Side-chain swaps in a nanobody against a DUF1499 protein

The target is a bacterial DUF1499 domain-containing protein: MGLLDKFQTHVQTDDSHKNEALRTRYVAASPTAVLTWLSEQIQLAGQTVRRVDADRGEVAFTGDGWDALATVVQVDGGRTAVDFTLNREQMLGPDLGQIVNIYYEALQSKFPLRAIGNQSVER

The starting nanobody, numbered sequentially along its chain: QLQLVESGGGLVQAGGSLRLSCTASGSIGIAGWFRQGPGKEREFVASIGPSGRSTYYVDSVKGRFTISRDNAKNTLYLQMNSLKSEDTAVYYCAASYRGPPEGEYHWGKGTRVTVSS

This is the structural model for those sequences.
Amino acid sequence: MGLLDKFQTHVQTDDSHKNEALRTRYVAASPTAVLTWLSEQIQLAGQTVRRVDADRGEVAFTGDGWDALATVVQVDGGRTAVDFTLNREQMLGPDLGQIVNIYYEALQSKFPLRAIGNQSVER
Amino acid sequence: QLQLVESGGGLVQAGGSLRLSCTASGSIGIAGWFRQGPGKEREFVASIGPSGRSTYYVDSVKGRFTISRDNAKNTLYLQMNSLKSEDTAVYYCAASYRGPPEGEYHWGKGTRVTVSS
């Protein structure tokens, strides 16, 4: 995590992200279970759920001065991929990477973790 | 099961300060403070991430309230400064359990804050 990461106005997770904290998490849970749970965590964190689209596996949500999209996609019979895209207009504001990390830490505590990006996790 | 115990509420004059504490019986993840004023719905006040570095506030308390946590003590704090009569409410802490699914998030019983003018 670099000193300038907190000034990023756009963060998108993916399998190969240079920052491991921003690589896609794969969990052993149904997309429905993850969506329901994530919507509850967003509300506990004081952020606003704008739209839940179960058919597309999406949760759109907002915080003060920023917006986010979480995507939850079953990739095979044992794994569901969870990704985030966050944006804000102002350079000064919350560290968007740390917001993702809040949810990824919670996700890994709730559901069995199967992979981070391209690397399987054996438990 | 996770238990949350609030303390620090009381009667205070407008412009004064109070510090609320919430002690958890175990390790907590995302946590927050909520409040319910007389005749009102419960509303969000502030939240804090598991590491304590990310915080979030409702606009009406920004600059006056500070949420913090001490993970070594499993304790959540709310420092309330420049209190106004509209801050009068029962304040509840809420937290998610870090553990297995049986540890859904929980609420404390609340602590009353009364701000007199």
């Amino acid at each position: 995590m670099g000193l300038l990461d907190k000034f990023q106005t756009h963060v998108q997770t993916d399998d190969s992200h240079k920052n491991e904290a921003l690589r896609t998490r794969y969990v052993a849970a149904s997309p429905t279970a993850v969506l329901t749970w994530l919507s509850e965590q967003i509300q506990l964190a004081g952020q606003t759920v704008r739209r839940v689209d179960a058919d597309r596996g999406e949760v759109a949500f907002t915080g003060d001065g920023w917006d986010a999209l979480a995507t939850v996609v079953q990739v095979d019979g044992g794994r569901t991929a969870v990704d985030f895209t966050l944006n804000r207009e102002q350079m000064l504001g919350p560290d968007l990477g740390q917001i993702v990390n809040i949810y990824y830490e919670a996700l890994q505590s709730k559901f069995p973790l199967r992979a981070i990006g391209n690397q399987s996790v054996e438990r | 099961q996770l238990q949350l115990v609030e303390s620090g509420g009381g009667l205070v004059q407008a412009g004064g300060s109070l510090r609320l504490s919430c002690t958890a019986s175990g390790s907590i993840g995302i946590a927050g403070w909520f409040r319910q004023g007389p005749g009102k719905e419960r509303e969000f006040v502030a939240s804090i991430g598991p590491s304590g570095r990310s915080t979030y506030y409702v606009d009406s308390v920004k600059g006056r309230f500070t949420i913090s946590r001490d993970n070594a003590k499993n304790t959540l704090y709310l420092q309330m400064n420049s209190l106004k009569s509209e801050d009068t409410a029962v304040y509840y802490c809420a937290a998610s359990y870090r553990g297995p699914p049986e540890g859904e998030y929980h609420w404390g019983k609340g602590t009353r804050v009364t701000v007199s003018s």

Every structure and outcome here is computed, and none rests on a binding measurement.

Problem. Binder S54, in the CDR2 loop, rests against I102 on a target helix. Is S54V a gain, a loss or a wash?

Solution. A predicted gain, and this variant becomes the running best. Valine keeps target I102 and adds target Q98, while binder F34 now meets target L44. A nonpolar side chain probably covers this patch better than serine does.

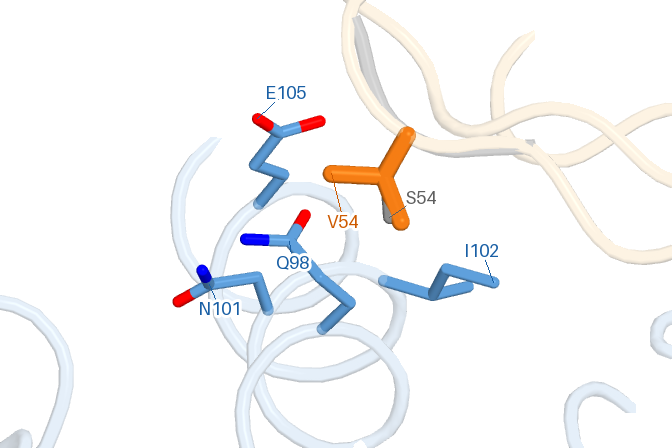
S54V near target Q98 and I102, with the old binder overlaid on the new pose, the old side chain gray, the new orange and target residues blue. Here and below, any dashes link polar atoms that lie close in one sampled model; some don't hold up in repeat predictions, and the text doesn't count them.

Problem. In the binder's CDR3 loop, E102 grazes target K110, and Y105 lies against target E40 and L44. Do E102L and Y105W together strengthen, weaken or preserve binding?

Solution. They weaken it greatly, by this estimate. No reliable pose emerges, so contacts cannot say why. Tryptophan may be too bulky, or the acid near the lysine may be missed.

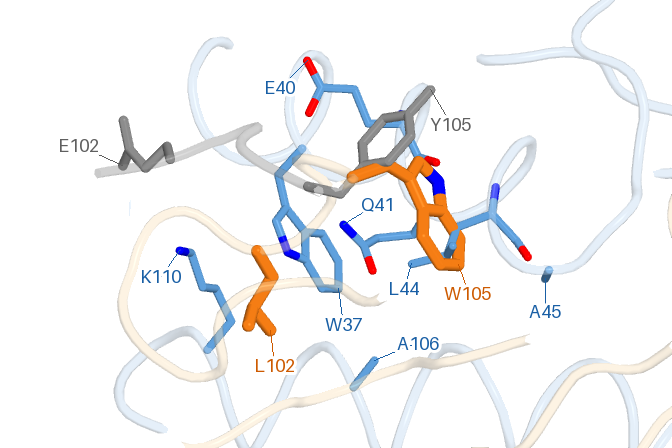
E102L and Y105W overlaid on the earlier pose, near target E40, L44 and K110.

Problem. Also in CDR3, R98 touches target S109, and the backbone of E104 hydrogen-bonds to target E40. Should we expect R98L with E104K to boost binding?

Solution. Yes, a boost is predicted, and both swaps carry forward. Leucine still touches S109, and lysine rests against E40 without the backbone bond. Replacing a negative charge beside a target glutamate plausibly helps, though neither swap is tested alone.

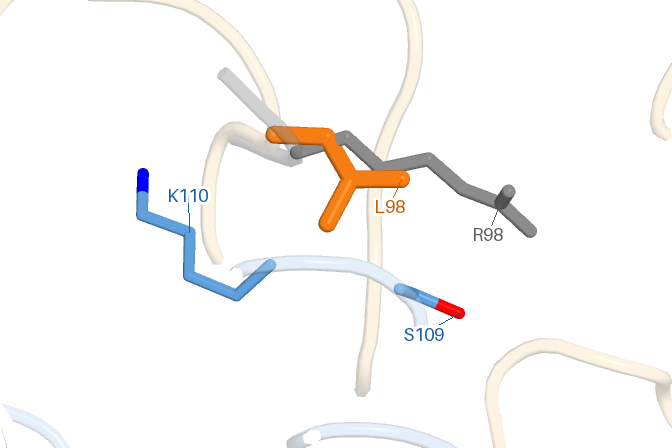
R98L beside target S109 and K110.

Problem. Early in CDR3, S96 hydrogen-bonds to target Q41, and the backbone of Y97 bonds to target K110. Does S96W with Y97T hurt or help?

Solution. It hurts predicted binding badly, leaving no trustworthy pose. Tryptophan may not fit where serine makes a close polar contact, although removing the tyrosine ring could also unsettle the loop.

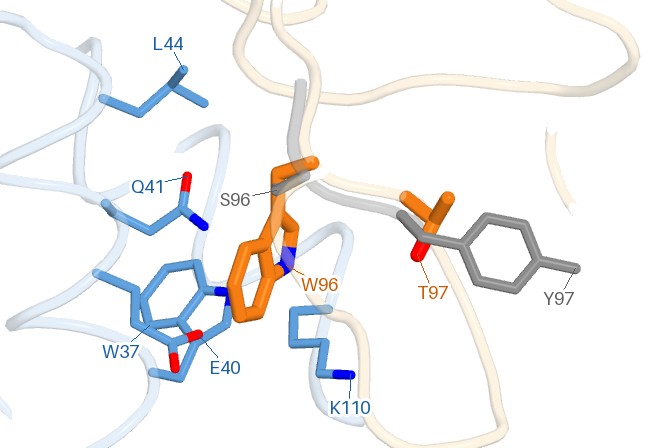
S96W and Y97T near target W37, Q41 and K110.

Problem. Binder I30, in CDR1, nestles among target L44, A45, I102, Y103 and A106. Binder S47, at the edge of CDR2, touches target A45 and hydrogen-bonds to its backbone. Is I30A with S47A a gain, a loss or a wash?

Solution. A large predicted loss, with no dependable placement of the binder. Alanine would underfill the hydrophobic pocket between the target's helices at one position and remove a bonding hydroxyl at the other. Either could be responsible.

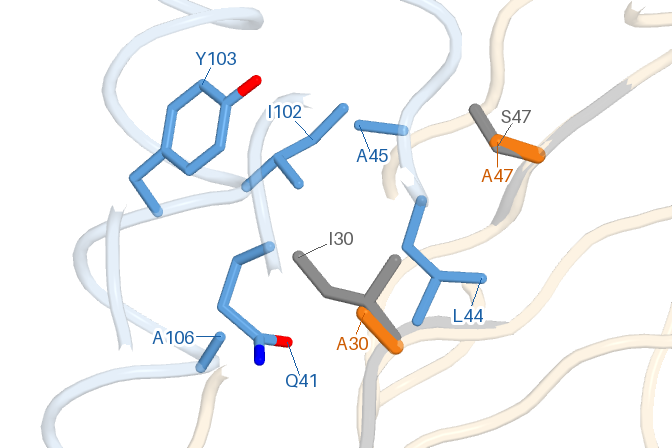
I30A and S47A overlaid on the earlier pose, near target L44, A45 and Y103.

Problem. Binder V54 touches target Q98 and I102, while P100 in CDR3 has no lasting partner. What is your best estimate for V54S with P100D: stronger, weaker or unchanged binding?

Solution. Stronger, by this estimate, and both swaps enter the running best. Serine keeps only target I102, but the backbone of D100 bonds to target K110. Binder Y56 gains a hydrogen bond to target W66 and contact with W66 and P94, while binder K104 leaves target E40. Removing proline may free the loop to approach K110, outweighing the loss of valine, but the paired swaps leave this unproven.

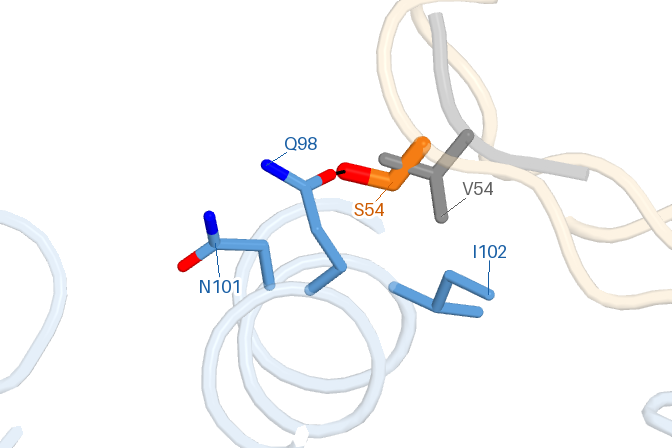
V54S beside target Q98, N101 and I102.

Problem. Binder S96 bonds to target Q41, and binder L98 now only brushes target S109. Should we expect a boost from S96Q with L98R?

Solution. No, expect a steep decline, with no credible pose. Arginine at 98 is compatible with the starting pose, so suspicion falls on glutamine, which, like tryptophan, may be too large for position 96.

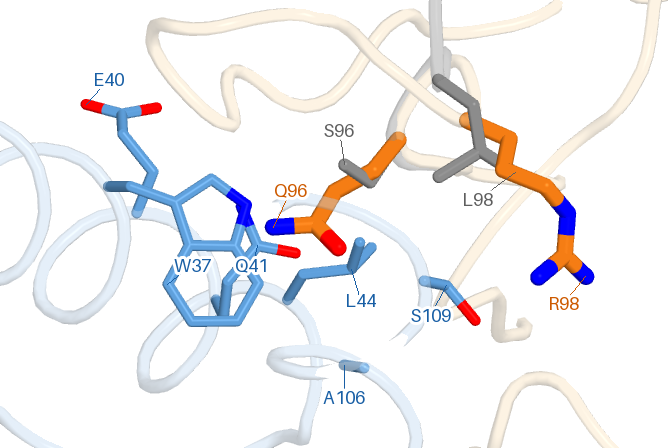
S96Q and L98R overlaid on the earlier pose, near target Q41 and S109.

Problem. Binder I30 fills the pocket around target L44 and Y103, and R53 in CDR2 forms a salt bridge with target E105. Would you say I30F with R53T hurts or helps?

Solution. It hurts severely in the prediction, and the binder's placement becomes uncertain. A rigid ring may overfill the pocket, and threonine cannot form the salt bridge. The two effects cannot be separated here.

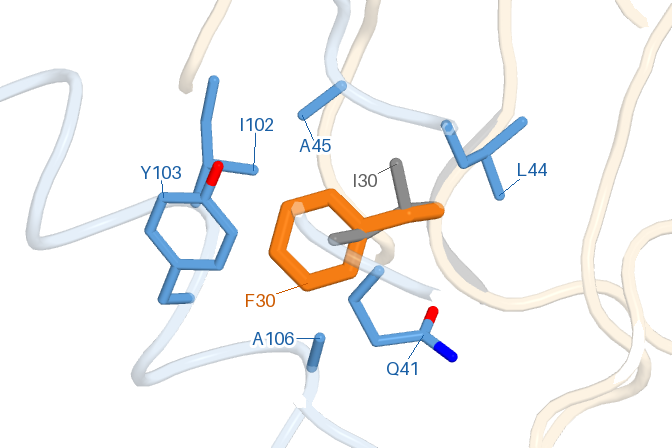
I30F overlaid on the earlier pose, among target L44, I102, Y103 and A106.

Problem. Binder S54 touches only target I102, and binder L98 skims target S109. What about S54F with L98Q: gain, loss or wash?

Solution. A computed gain, and the running best takes both swaps. Phenylalanine spreads across target Q98, N101, I102 and E105. The binder's new glutamine hydrogen-bonds to target S109 and makes a backbone bond with target K110, while binder E102 reaches target T36. Both may contribute, the ring by covering more helix and the amide by giving serine a polar partner.

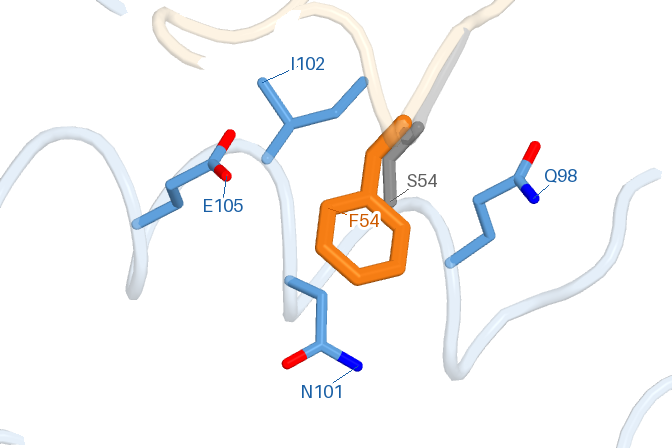
S54F beside target Q98, N101, I102 and E105.

Problem. In CDR3, P101 grazes target K110, and Y105 lies along target E40, Q43 and L44. Does P101T with Y105A strengthen, weaken or preserve binding?

Solution. It roughly preserves it, by this estimate, so the running best stands. Threonine lightly touches target W37 and K110, and alanine retains only L44. The tyrosine ring seems dispensable, unless threonine offsets its loss.

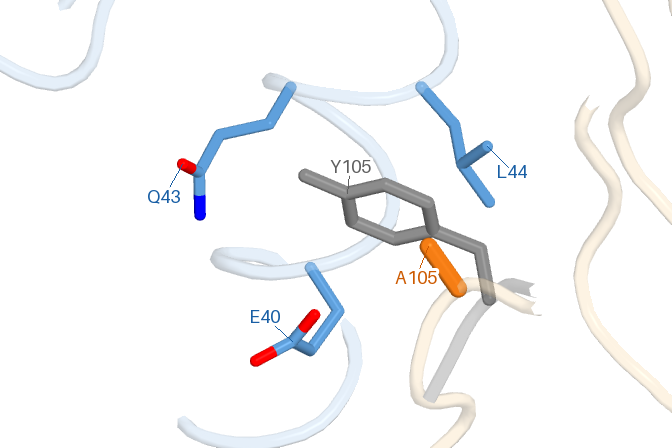
Y105A beside target E40, Q43 and L44.

Problem. Binder S51, in CDR2, holds target E105 through backbone and side-chain hydrogen bonds. A95, at the base of CDR3, just reaches target L44. Should S51N with A95W boost binding?

Solution. No, expect a decline. Asparagine still bonds to E105 but loses the backbone bond, and tryptophan does no more than brush L44. Binder Y56 also parts from target W66 and P94, suggesting that the added bulk shifts the binder.

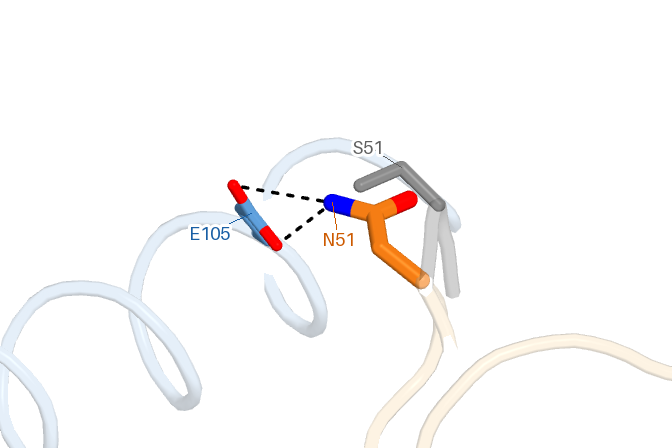
S51N beside target E105.

Problem. In CDR3, the backbone of G103 hydrogen-bonds to target Q41. Does G103N hurt or help?

Solution. It hurts, as modelled. Asparagine meets target W37 and bonds to target K110, but the Q41 bond disappears. Binder Q98 also loses its bonds to target S109 and K110, and binder E102 leaves target T36. Glycine probably permits a loop shape worth more than the new contacts.

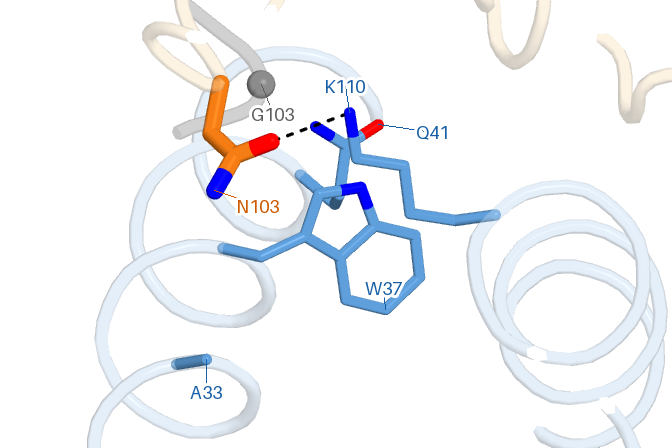
G103N near target W37, Q41 and K110.

Problem. Binder F54 covers target Q98, N101, I102 and E105, while binder P101 skims target K110. Is F54R with P101N a gain, a loss or a wash?

Solution. A heavy predicted loss, with no reliable pose. Despite the nearby glutamate, flexible, charged arginine may be a poor substitute for a ring lying on isoleucine. Position 101 appears to accept threonine, but asparagine could still share the blame.

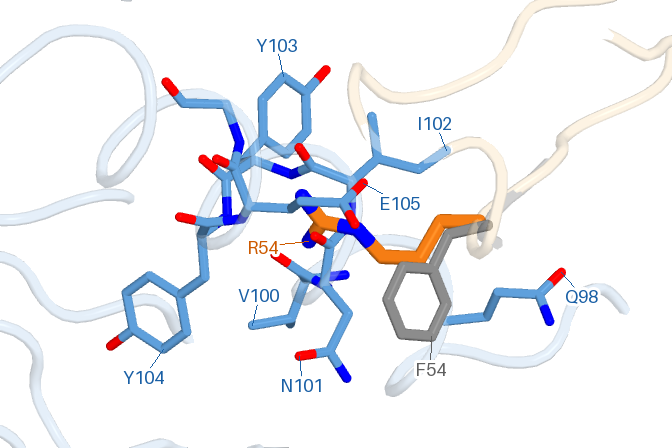
F54R overlaid on the earlier pose, near target Q98, N101, I102 and E105.

Problem. Binder I30 now sits among target Q41, L44, I102, Y103 and A106, and binder E102 touches target T36. Do you estimate that I30F with E102Y strengthens, weakens or preserves binding?

Solution. It weakens it sharply, by this estimate, and no convincing pose is found. I30F has now fared badly alongside two different swaps, which suggests a crowded pocket without clearing E102Y.

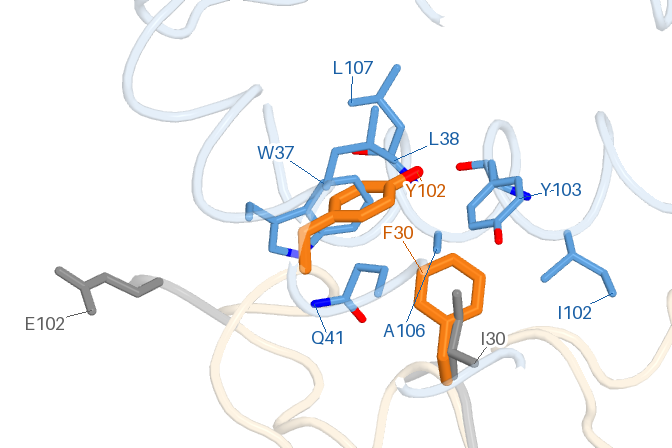
I30F and E102Y overlaid on the earlier pose, near target W37, Q41 and Y103.

Problem. Binder I30 occupies that same pocket, and the backbone of binder D100 bonds to target K110. Should we expect I30L with D100G to boost binding?

Solution. No, a decline is expected. Leucine gains target A45 but loses target Q41 and Y103, while glycine keeps the K110 bond. Binder P50 meets target S109, yet binder Q98 and G103 lose their backbone bonds and binder E102 leaves target T36. Leucine's different branching may fit less well, or glycine may loosen the loop.

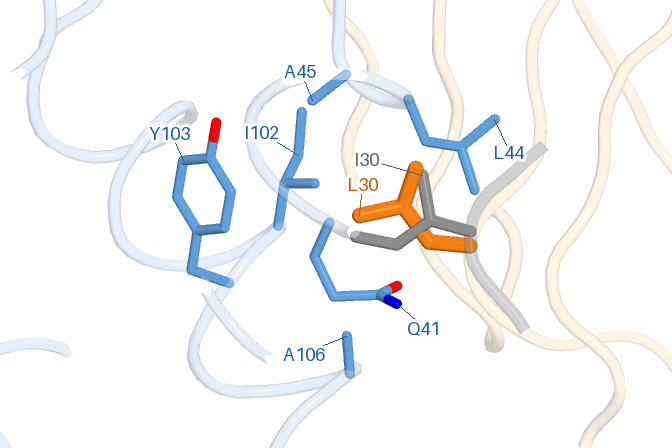
I30L among target Q41, L44, A45, I102, Y103 and A106.

Problem. Binder D100 has its backbone bond to target K110, and binder Y105 contacts target E40, Q43 and L44. Would D100P with Y105F hurt or help?

Solution. It hurts predicted binding greatly. Phenylalanine keeps E40 and L44, but proline finds no steady partner. Again binder Q98 and G103 lose their backbone bonds, and binder E102 loses target T36. Since even alanine seems tolerated at 105, the likelier cause is proline, which restricts the backbone and has no amide hydrogen to donate.

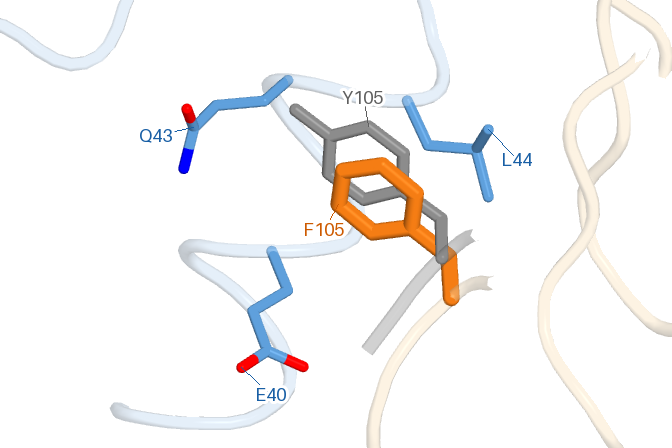
Y105F beside target E40, Q43 and L44.

Problem. Binder S51 bonds to target E105 through backbone and side chain, and binder A95 grazes target L44. Is S51H with A95D a gain, a loss or a wash?

Solution. A large computed loss. Histidine touches E105 without hydrogen bonding, aspartate only grazes L44, and binder Y56 again loses target W66 and P94. Histidine may be too large for serine's bonding geometry, and a charge beside leucine may add to the cost.

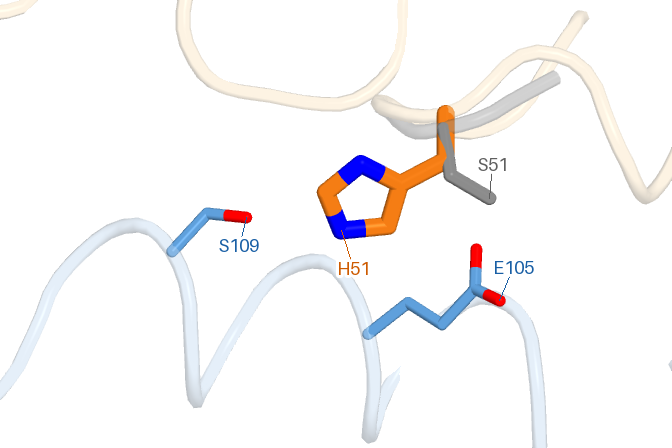
S51H beside target E105 and S109.

The best variant overall carries S54F, R98Q, P100D and E104K, and is predicted to bind far better than the start: QLQLVESGGGLVQAGGSLRLSCTASGSIGIAGWFRQGPGKEREFVASIGPSGRFTYYVDSVKGRFTISRDNAKNTLYLQMNSLKSEDTAVYYCAASYQGDPEGKYHWGKGTRVTVSS

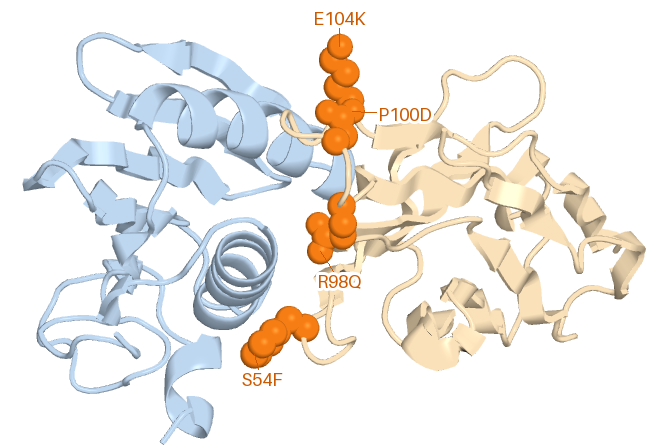
The final complex, with the target pale blue, the binder pale orange and side chains that differ from the start as orange spheres.

What does this target want from a binder? The predictions favor fitted hydrophobic contacts on its helices: isoleucine at binder position 30, supported by framework F34 and F44, and phenylalanine at 54 over target I102. Around these they favor small hydrogen-bonding side chains, with binder S47, S51 and S96 meeting target A45, E105 and Q41 respectively, plus tyrosine at 56 against target W66. In CDR3 they favor glutamine at 98 for target S109, aspartate at 100 with its backbone bonded to target K110, and glycine at 103.

They disfavor reshaping binder I30, enlarging S51, A95, S96 or G103, and placing arginine at 54 or proline at 100, while binder position 105 seems able to do without a ring. Most of these preferences come from paired swaps, so each is less certain than the outcome of its variant.